Biochemist: The target is a DUF924 domain-containing protein from Gammaproteobacteria.

Target sequence: MQYKDVLDFWFNELEVKDWFAKNLDLDEQIRQRFGKLHQSAVQCELYSWREMPEGRLAEIIVLDQFSRNLYRDSAKAFAADALALALAQQAVQLGEDNKLTSEQKSFLYMPICIASPC

Starting binder sequence: GLSGLSFEEFMKEFMKNFPELVSLYLSGSPSALKKARKELEKLFNLINTYEENAKKEDEDDEEDEEAGSEFIKYMRAKLRKIQRMLQ

The two are predicted to dock like this:
Amino acid sequence: MQYKDVLDFWFNELEVKDWFAKNLDLDEQIRQRFGKLHQSAVQCELYSWREMPEGRLAEIIVLDQFSRNLYRDSAKAFAADALALALAQQAVQLGEDNKLTSEQKSFLYMPICIASPC
Amino acid sequence: GLSGLSFEEFMKEFMKNFPELVSLYLSGSPSALKKARKELEKLFNLINTYEENAKKEDEDDEEDEEAGSEFIKYMRAKLRKIQRMLQ
């Protein structure tokens, strides 16, 4: 599983309405395709993805967004928030956010607005 | 004012402006934070206008109505945290 697979799924296979909709079929698709990847992300095993701006974004999407699909209506949906925040803060500190499109930046920045001020 | 936006138009407009707010907030200079407060007000107004125009019990697309409600709930919480930090 490469970080480009996550980006192709999130930005090209999904539509805007899918990003925040409650859709149990979508939740199951994410579980089937990305469940093992999510476990790796939570354990910080996707370190190599941080060599690329899009890789940093993909890791954050897995931690911040896929957690919500995998653990809908559960506190576990927020268990990776601190890790996602730290990764987003590092990407911003390194200027890697400036290499992303506006739409991609929106998802890079999502964890920052939840946890603490910058 | 904003005219009546569809859910997709609302989402695209919101997601276009949200990173500008966050970028200004992260910049942290007094002038950037002043601009951030204006951007924050714009985003709250966008949400409020969309909700007022989107109140129809029998929408053609209930999935869009549910998605809009969940998105707004999620983003209002984020915007209120930023608002507290900008005060």

Structural biologist: Every structure and binding effect we discuss is computed, not measured.

Biochemist: The first step mutates the binder with Y25I/K78M. What happens?

Structural biologist: Y25 has no steady target contact, while K78, in helix 3, touches target M110 and C113 and hydrogen-bonds to the M110 backbone. Predicted binding is weaker, so the starting design remains the current lead. M78 lies against target C113 and I114, and binder F18 and M75 both lose target M110. That looser hold around M110 may be the cost.

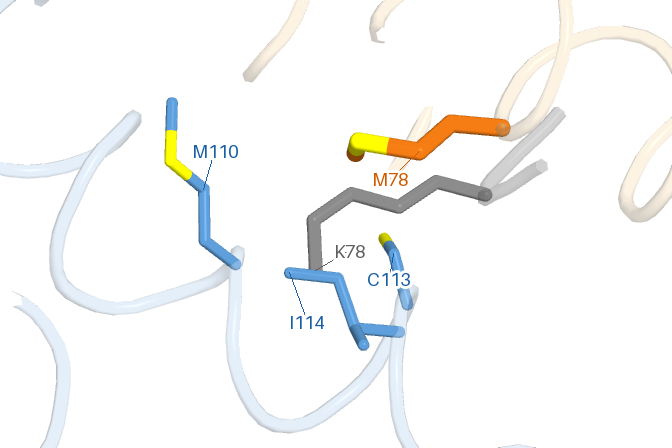
K78M is shown with the old side chain gray, the new one orange, and target M110, C113 and I114 blue. Here and below, any dashes link polar atoms that lie close in one sampled model; the text follows the consensus of the predictions, so the two can differ.

Biochemist: What about M11P/Y74F?

Structural biologist: M11, in helix 1, touches target V16 and F20; Y74, in helix 3, touches target F20, R68 and M110. The pair is computed to be unfavorable and is dropped. P11 keeps only V16, and F74 only M110. Proline may disturb the helix, and the tyrosine hydroxyl may help seat the ring, but their effects aren't separated.

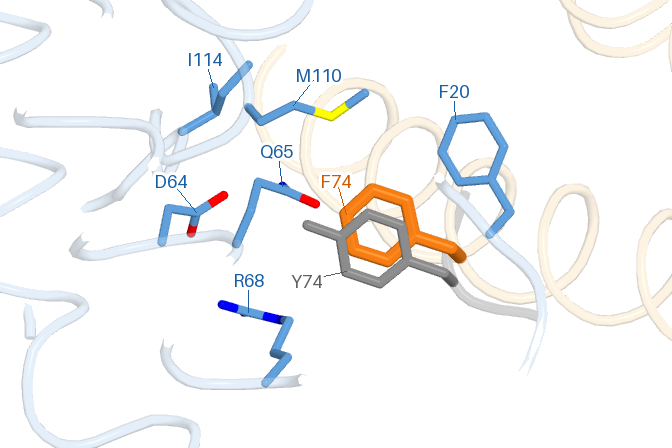
Y74F is shown with target F20, Q65, R68 and M110.

Biochemist: How does K78R/K81F fare?

Structural biologist: Both helix 3 lysines hydrogen-bond to the target backbone, K78 at M110 and K81 at I114. Predicted binding is stronger, and this becomes the current lead. Both bonds go, but R78 touches target C113, and F81 covers target C113, I114 and A115. An aromatic ring plausibly suits that largely nonpolar patch, though either mutation could contribute.

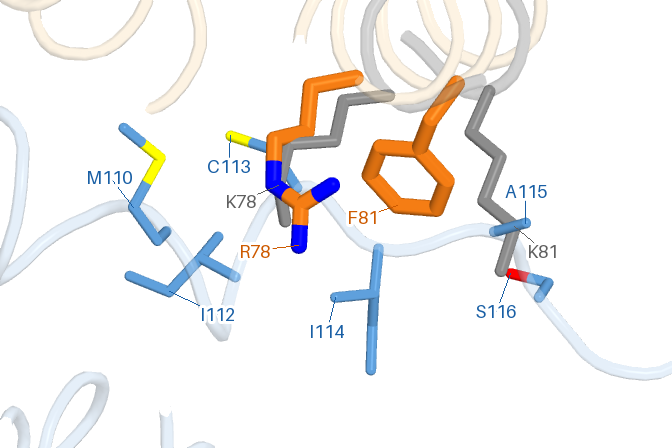
K78R/K81F is shown with target M110, C113, I114 and A115.

Biochemist: From there, what does M15A/F71L/Y74F/R78Y do?

Structural biologist: M15, in helix 1, meets target S106, F107 and M110. F71 touches target F20, R78 touches target C113, and Y74 now adds a hydrogen bond to target Q65 to its earlier contacts. Predicted binding is far weaker, so the current lead stays. The binder cannot be placed reliably, leaving no new contacts to read. Shortening residue 15 and removing the hydroxyl at 74 are possible causes.

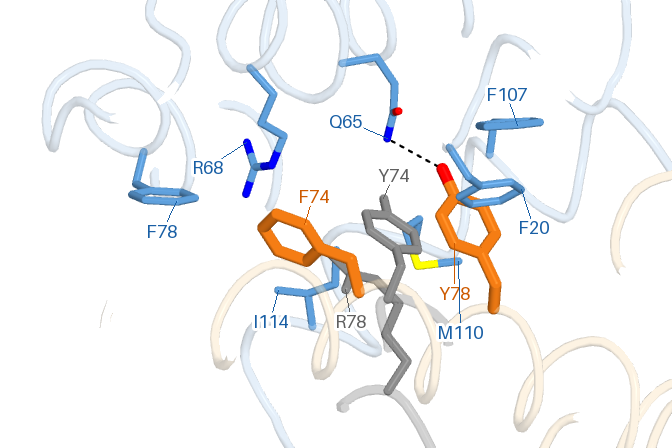
Y74F/R78Y is shown with target F20, Q65, R68 and M110.

Biochemist: And K16I/S23T/F71Y/R78M?

Structural biologist: In helix 1, K16 grazes target S102 and S23 grazes target Y109; F71 and R78 rest on target F20 and C113, respectively. This set is computed to be unfavorable and isn't kept. I16 has no steady partner, T23 hydrogen-bonds to Y109, Y71 retains F20, and M78 spans target M110, C113 and I114. However, binder F18 loses target M110, L26 loses target I112, and Y74 loses its bond to target Q65, which may outweigh the gains.

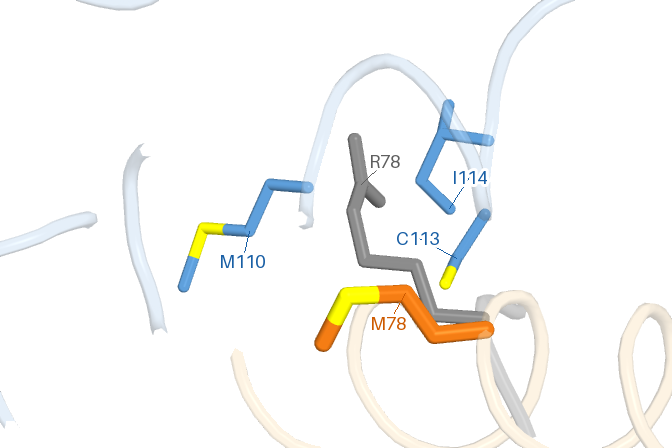
R78M is shown with target M110, C113 and I114.

Biochemist: What comes of F18L/L26M?

Structural biologist: Both sit in helix 1, F18 against target S106, M110 and C113, and L26 against target V92, Y109 and I112. Predicted binding is far weaker, and neither mutation is retained. No trustworthy arrangement of the complex emerges. The replacements are still hydrophobic, so shape probably matters at one or both sites.

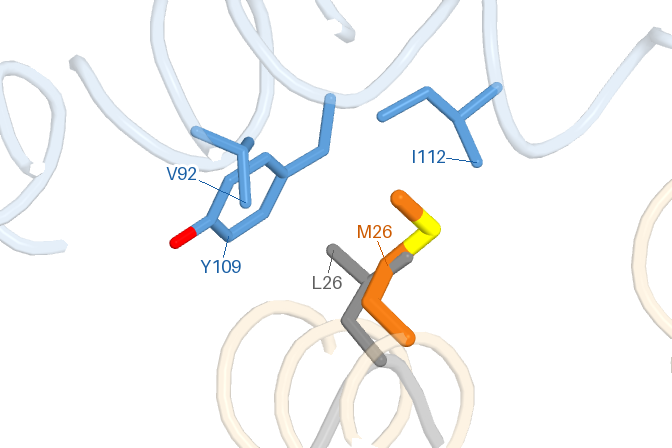
L26M is shown with target V92, Y109 and I112.

Biochemist: What about E59L/F71A?

Structural biologist: E59 is a loop residue with no steady target contact, and F71 leans on target F20. The combination is computed to be favorable and becomes the current lead. L59 still has no partner, and A71 still reaches F20. A large ring appears unnecessary at 71, but the contacts don't explain the gain.

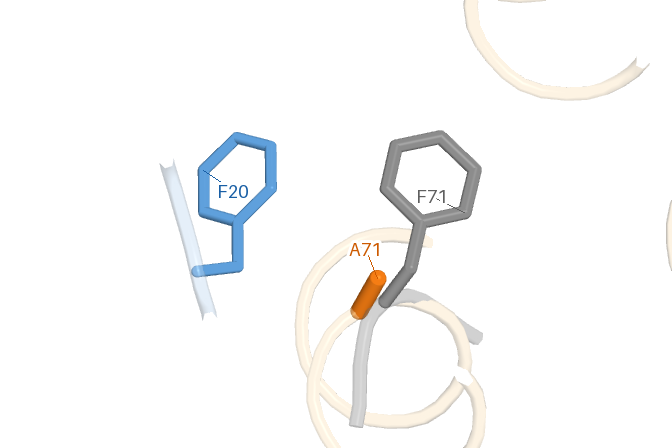
F71A is shown with target F20.

Biochemist: How does F7Q/E66K/E70Q compare?

Structural biologist: F7, in helix 1, lies against target K17. In helix 3, E66 brushes target K22 and E70 brushes target F20. Predicted binding is weaker, leaving the current lead in place. Q7 and K66 make no lasting contact, Q70 only skims F20 and K22, and binder Y74 loses target R68. Polar glutamine may be a poorer partner for the hydrocarbon stretch of K17.

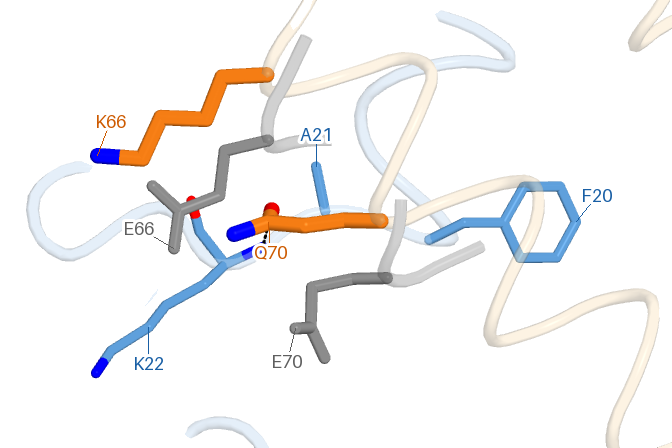
E66K/E70Q is shown with target F20, A21 and K22.

Biochemist: And F7M/A67S/E70D/R78A?

Structural biologist: F7 touches target K17, A67 in helix 3 touches target A21, and E70 grazes target F20. R78 now spans target M110, C113 and I114, close to the like charge of target R68. These mutations are computed to be unfavorable and are discarded. M7, S67 and D70 have no steady contacts, and A78 keeps only I114. Lost packing probably outweighs any relief from charge repulsion.

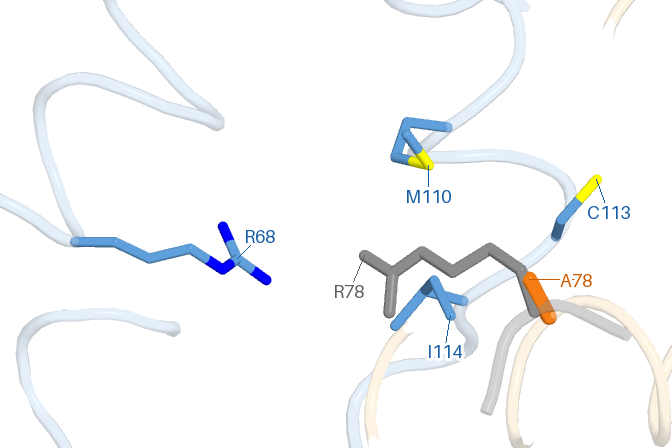
R78A is shown with target R68, M110, C113 and I114.

Biochemist: What does F7M/K16R/S23H/E63Q do?

Structural biologist: F7 rests on target K17, and S23 now hydrogen-bonds to target Y109. K16 brushes target S102, and E63, in helix 3, brushes target N23. Here predicted binding is weaker, so the current lead stands. M7 and R16 keep their partners, Q63 has none, and H23 only skims target N98 and Y109. Losing the hydrogen bond may contribute, as may binder Y74 parting from target R68.

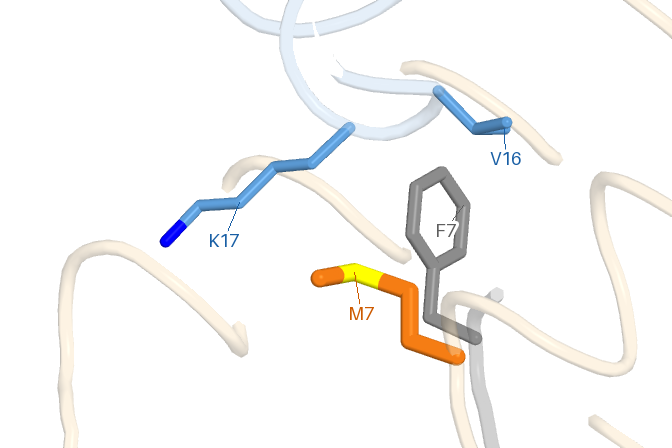
F7M is shown with target V16 and K17.

Biochemist: What happens with L2Y/E8V/A77P?

Structural biologist: L2, in a loop, and E8, in helix 1, lack steady target contacts; A77, in helix 3, just reaches target C113. Predicted binding is stronger, and all three carry forward. The new residues engage the target no more than the old ones. Elsewhere, binder F7 gains target V16 and binder E63 forms a salt bridge with target K17, while M15 loses target M110 and S23 its bond to target Y109. The benefit may be indirect, but its source is unclear.

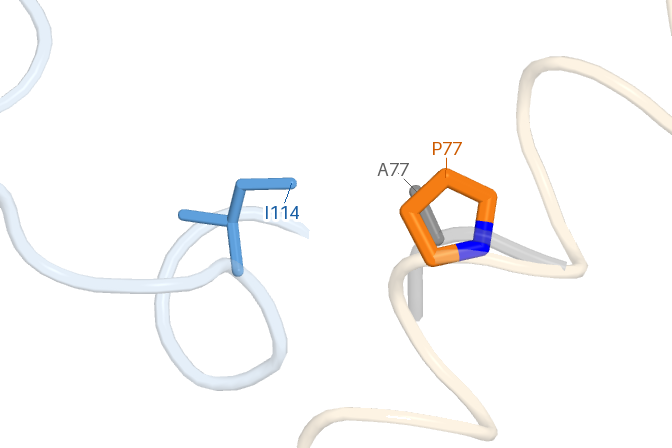
A77P is shown with target I114.

Biochemist: And G1N/F7L/M15I/A67I?

Structural biologist: G1, at the chain's start, has no steady partner. F7 touches target V16 and K17, A67 now touches K17 too, and M15 meets target W19, S106 and F107. The set is computed to be favorable and becomes the current lead. I15 keeps those partners and a backbone hydrogen bond to S106, adding target F20 and E103. L7 holds K17, I67 meets target A21, and N1 stays free. Binder V8 and M11 also gain K17, though the E63 salt bridge goes. Broader nonpolar packing may explain the gain, with no single mutation isolated.

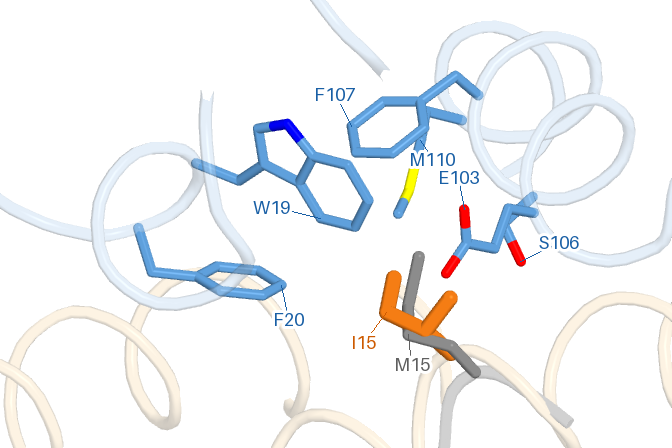
M15I is shown with target W19, F20, E103, S106 and F107.

Biochemist: How does K12E/I15A/E70R fare?

Structural biologist: K12, in helix 1, touches target V16, I15 fills the site just described, and E70 grazes target F20. Predicted binding is weaker, so none is kept. E12 loses V16, and A15 retains only the backbone bond. R70 hydrogen-bonds to the F20 backbone and touches target K22, but sits near the positive charge of target R72. Alanine probably leaves the aromatic site underfilled, and repulsion may add to the cost.

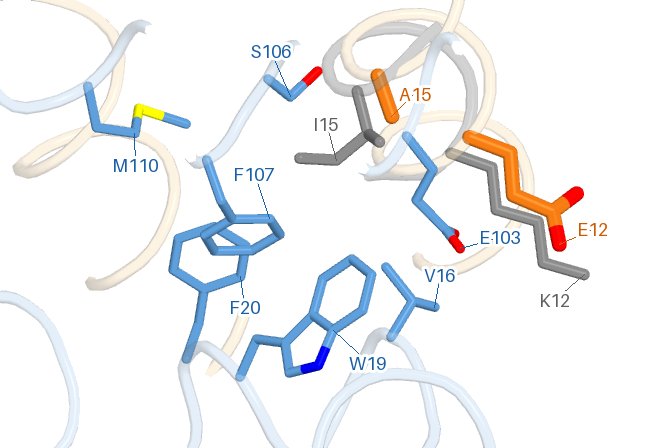
K12E/I15A is shown with target V16, W19, F20, S106 and F107.

Biochemist: What about S3D/K34A/E66K?

Structural biologist: S3 in a loop, K34 in helix 2 and E66 in helix 3 all lack steady target contacts. Predicted binding is essentially unchanged, and the current lead stays. The replacements find no partners either, though binder R78 gains target I114. These peripheral positions seem to tolerate changes of charge.

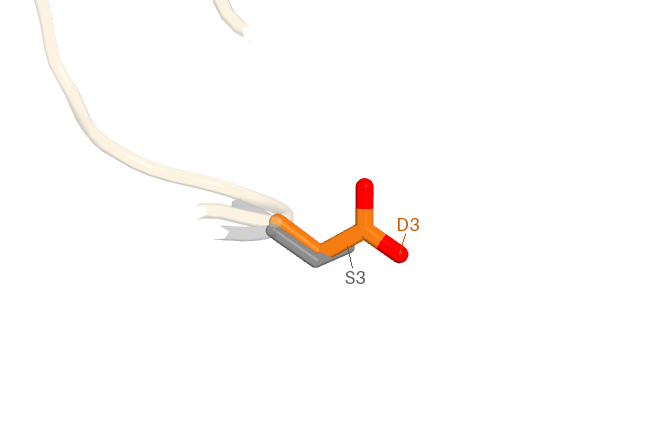
S3D is shown with no target residue near enough to draw.

Biochemist: What comes of I15T/Y74E/P77D?

Structural biologist: I15 sits among target W19, F20, E103, S106 and F107. Y74 touches target F20, R68 and M110 and hydrogen-bonds to target Q65, while P77 skims target C113. The trio is computed to be unfavorable and is set aside. T15 keeps only E103, E74 merely brushes F20, and D77 has no steady contact. Binder F18 also loses target S106 and M110. Polar replacements likely cover this hydrophobic surface poorly.

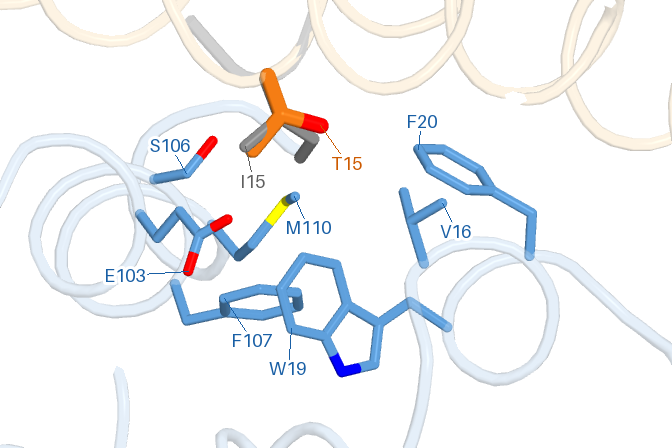
I15T is shown with target W19, F20, E103, S106 and F107.

Biochemist: And F18S/I67V/E70P?

Structural biologist: F18 lies against target S106, M110 and C113, I67 touches target A21, and E70 grazes target F20. Predicted binding is far weaker, so the current lead holds. The binder's placement is too uncertain to assign contacts. Both steps that replace F18 fare this way, which suggests its ring matters, although proline could also disrupt helix 3.

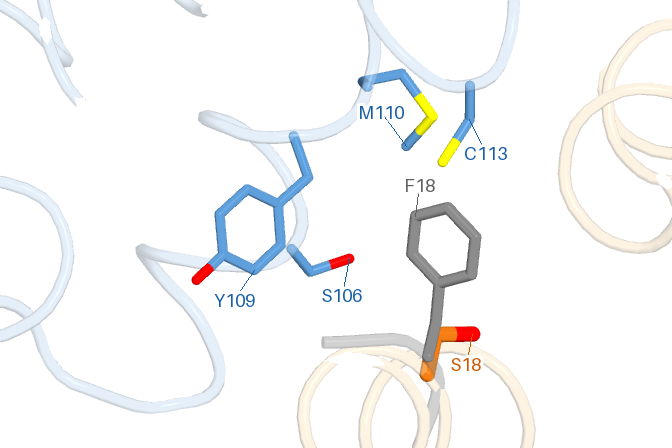
F18S is shown with target S106, Y109, M110 and C113.

Biochemist: What does I15M/K34A do?

Structural biologist: I15 touches target W19, F20, E103, S106 and F107; K34 has no steady partner. Predicted binding is about the same, and the current lead is retained. M15 packs against target W19, F20, F107 and M110 and keeps the backbone bond, while A34 stays free. Either hydrophobic residue seems to serve at 15, so the earlier gain with M15I may owe something to its companion mutations.

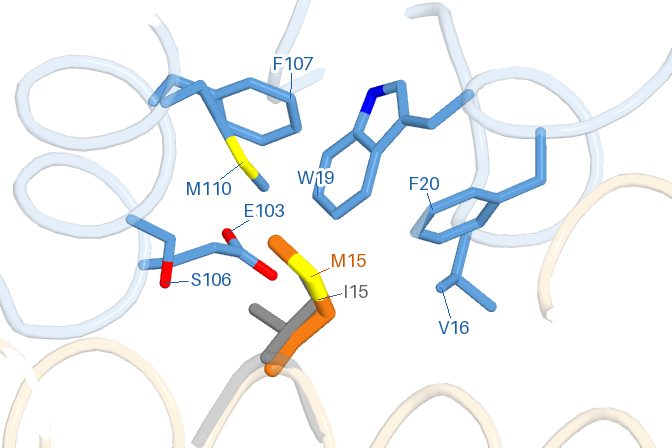
I15M is shown with target W19, F20, S106, F107 and M110.

Biochemist: Which design comes out best overall?

Structural biologist: The one carrying K78R/K81F, E59L/F71A, L2Y/E8V/A77P and G1N/F7L/M15I/A67I. Its predicted binding is far stronger than the starting design's, and its interface is modelled with confidence.

Final binder sequence: NYSGLSLVEFMKEFIKNFPELVSLYLSGSPSALKKARKELEKLFNLINTYEENAKKEDLDDEEDEEIGSEAIKYMRPRLRFIQRMLQ

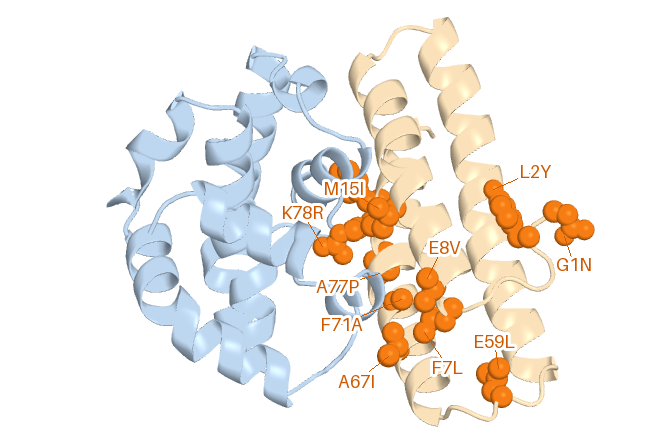
The whole final complex is shown with the target pale blue, the binder pale orange, and side chains that differ from the start as orange spheres.

Biochemist: So what does this target want from a binder?

Structural biologist: The predictions favor a mostly hydrophobic face built from helices 1 and 3. On helix 1, that means isoleucine or methionine at 15 against target W19, F20 and F107, and phenylalanine at 18 against target S106, M110 and C113. Binder L7, V8 and M11 supply nonpolar packing around target K17, while P19, V22 and L26 line target Y109.

On helix 3, they favor tyrosine at 74, with a ring for packing and a hydroxyl suited to bonding with target Q65. Binder R78, F81 and I82 gather around target C113, I67 covers target A21, and alanine suffices at 71.

They argue against small or polar residues at 15, removing the ring at 18, replacing Y74, and trading established packing for a new hydrogen bond. Proline depends on position: it is tolerated at 77 but appears in unfavorable sets at 11 and 70. Because every step combines mutations, these preferences remain inferences.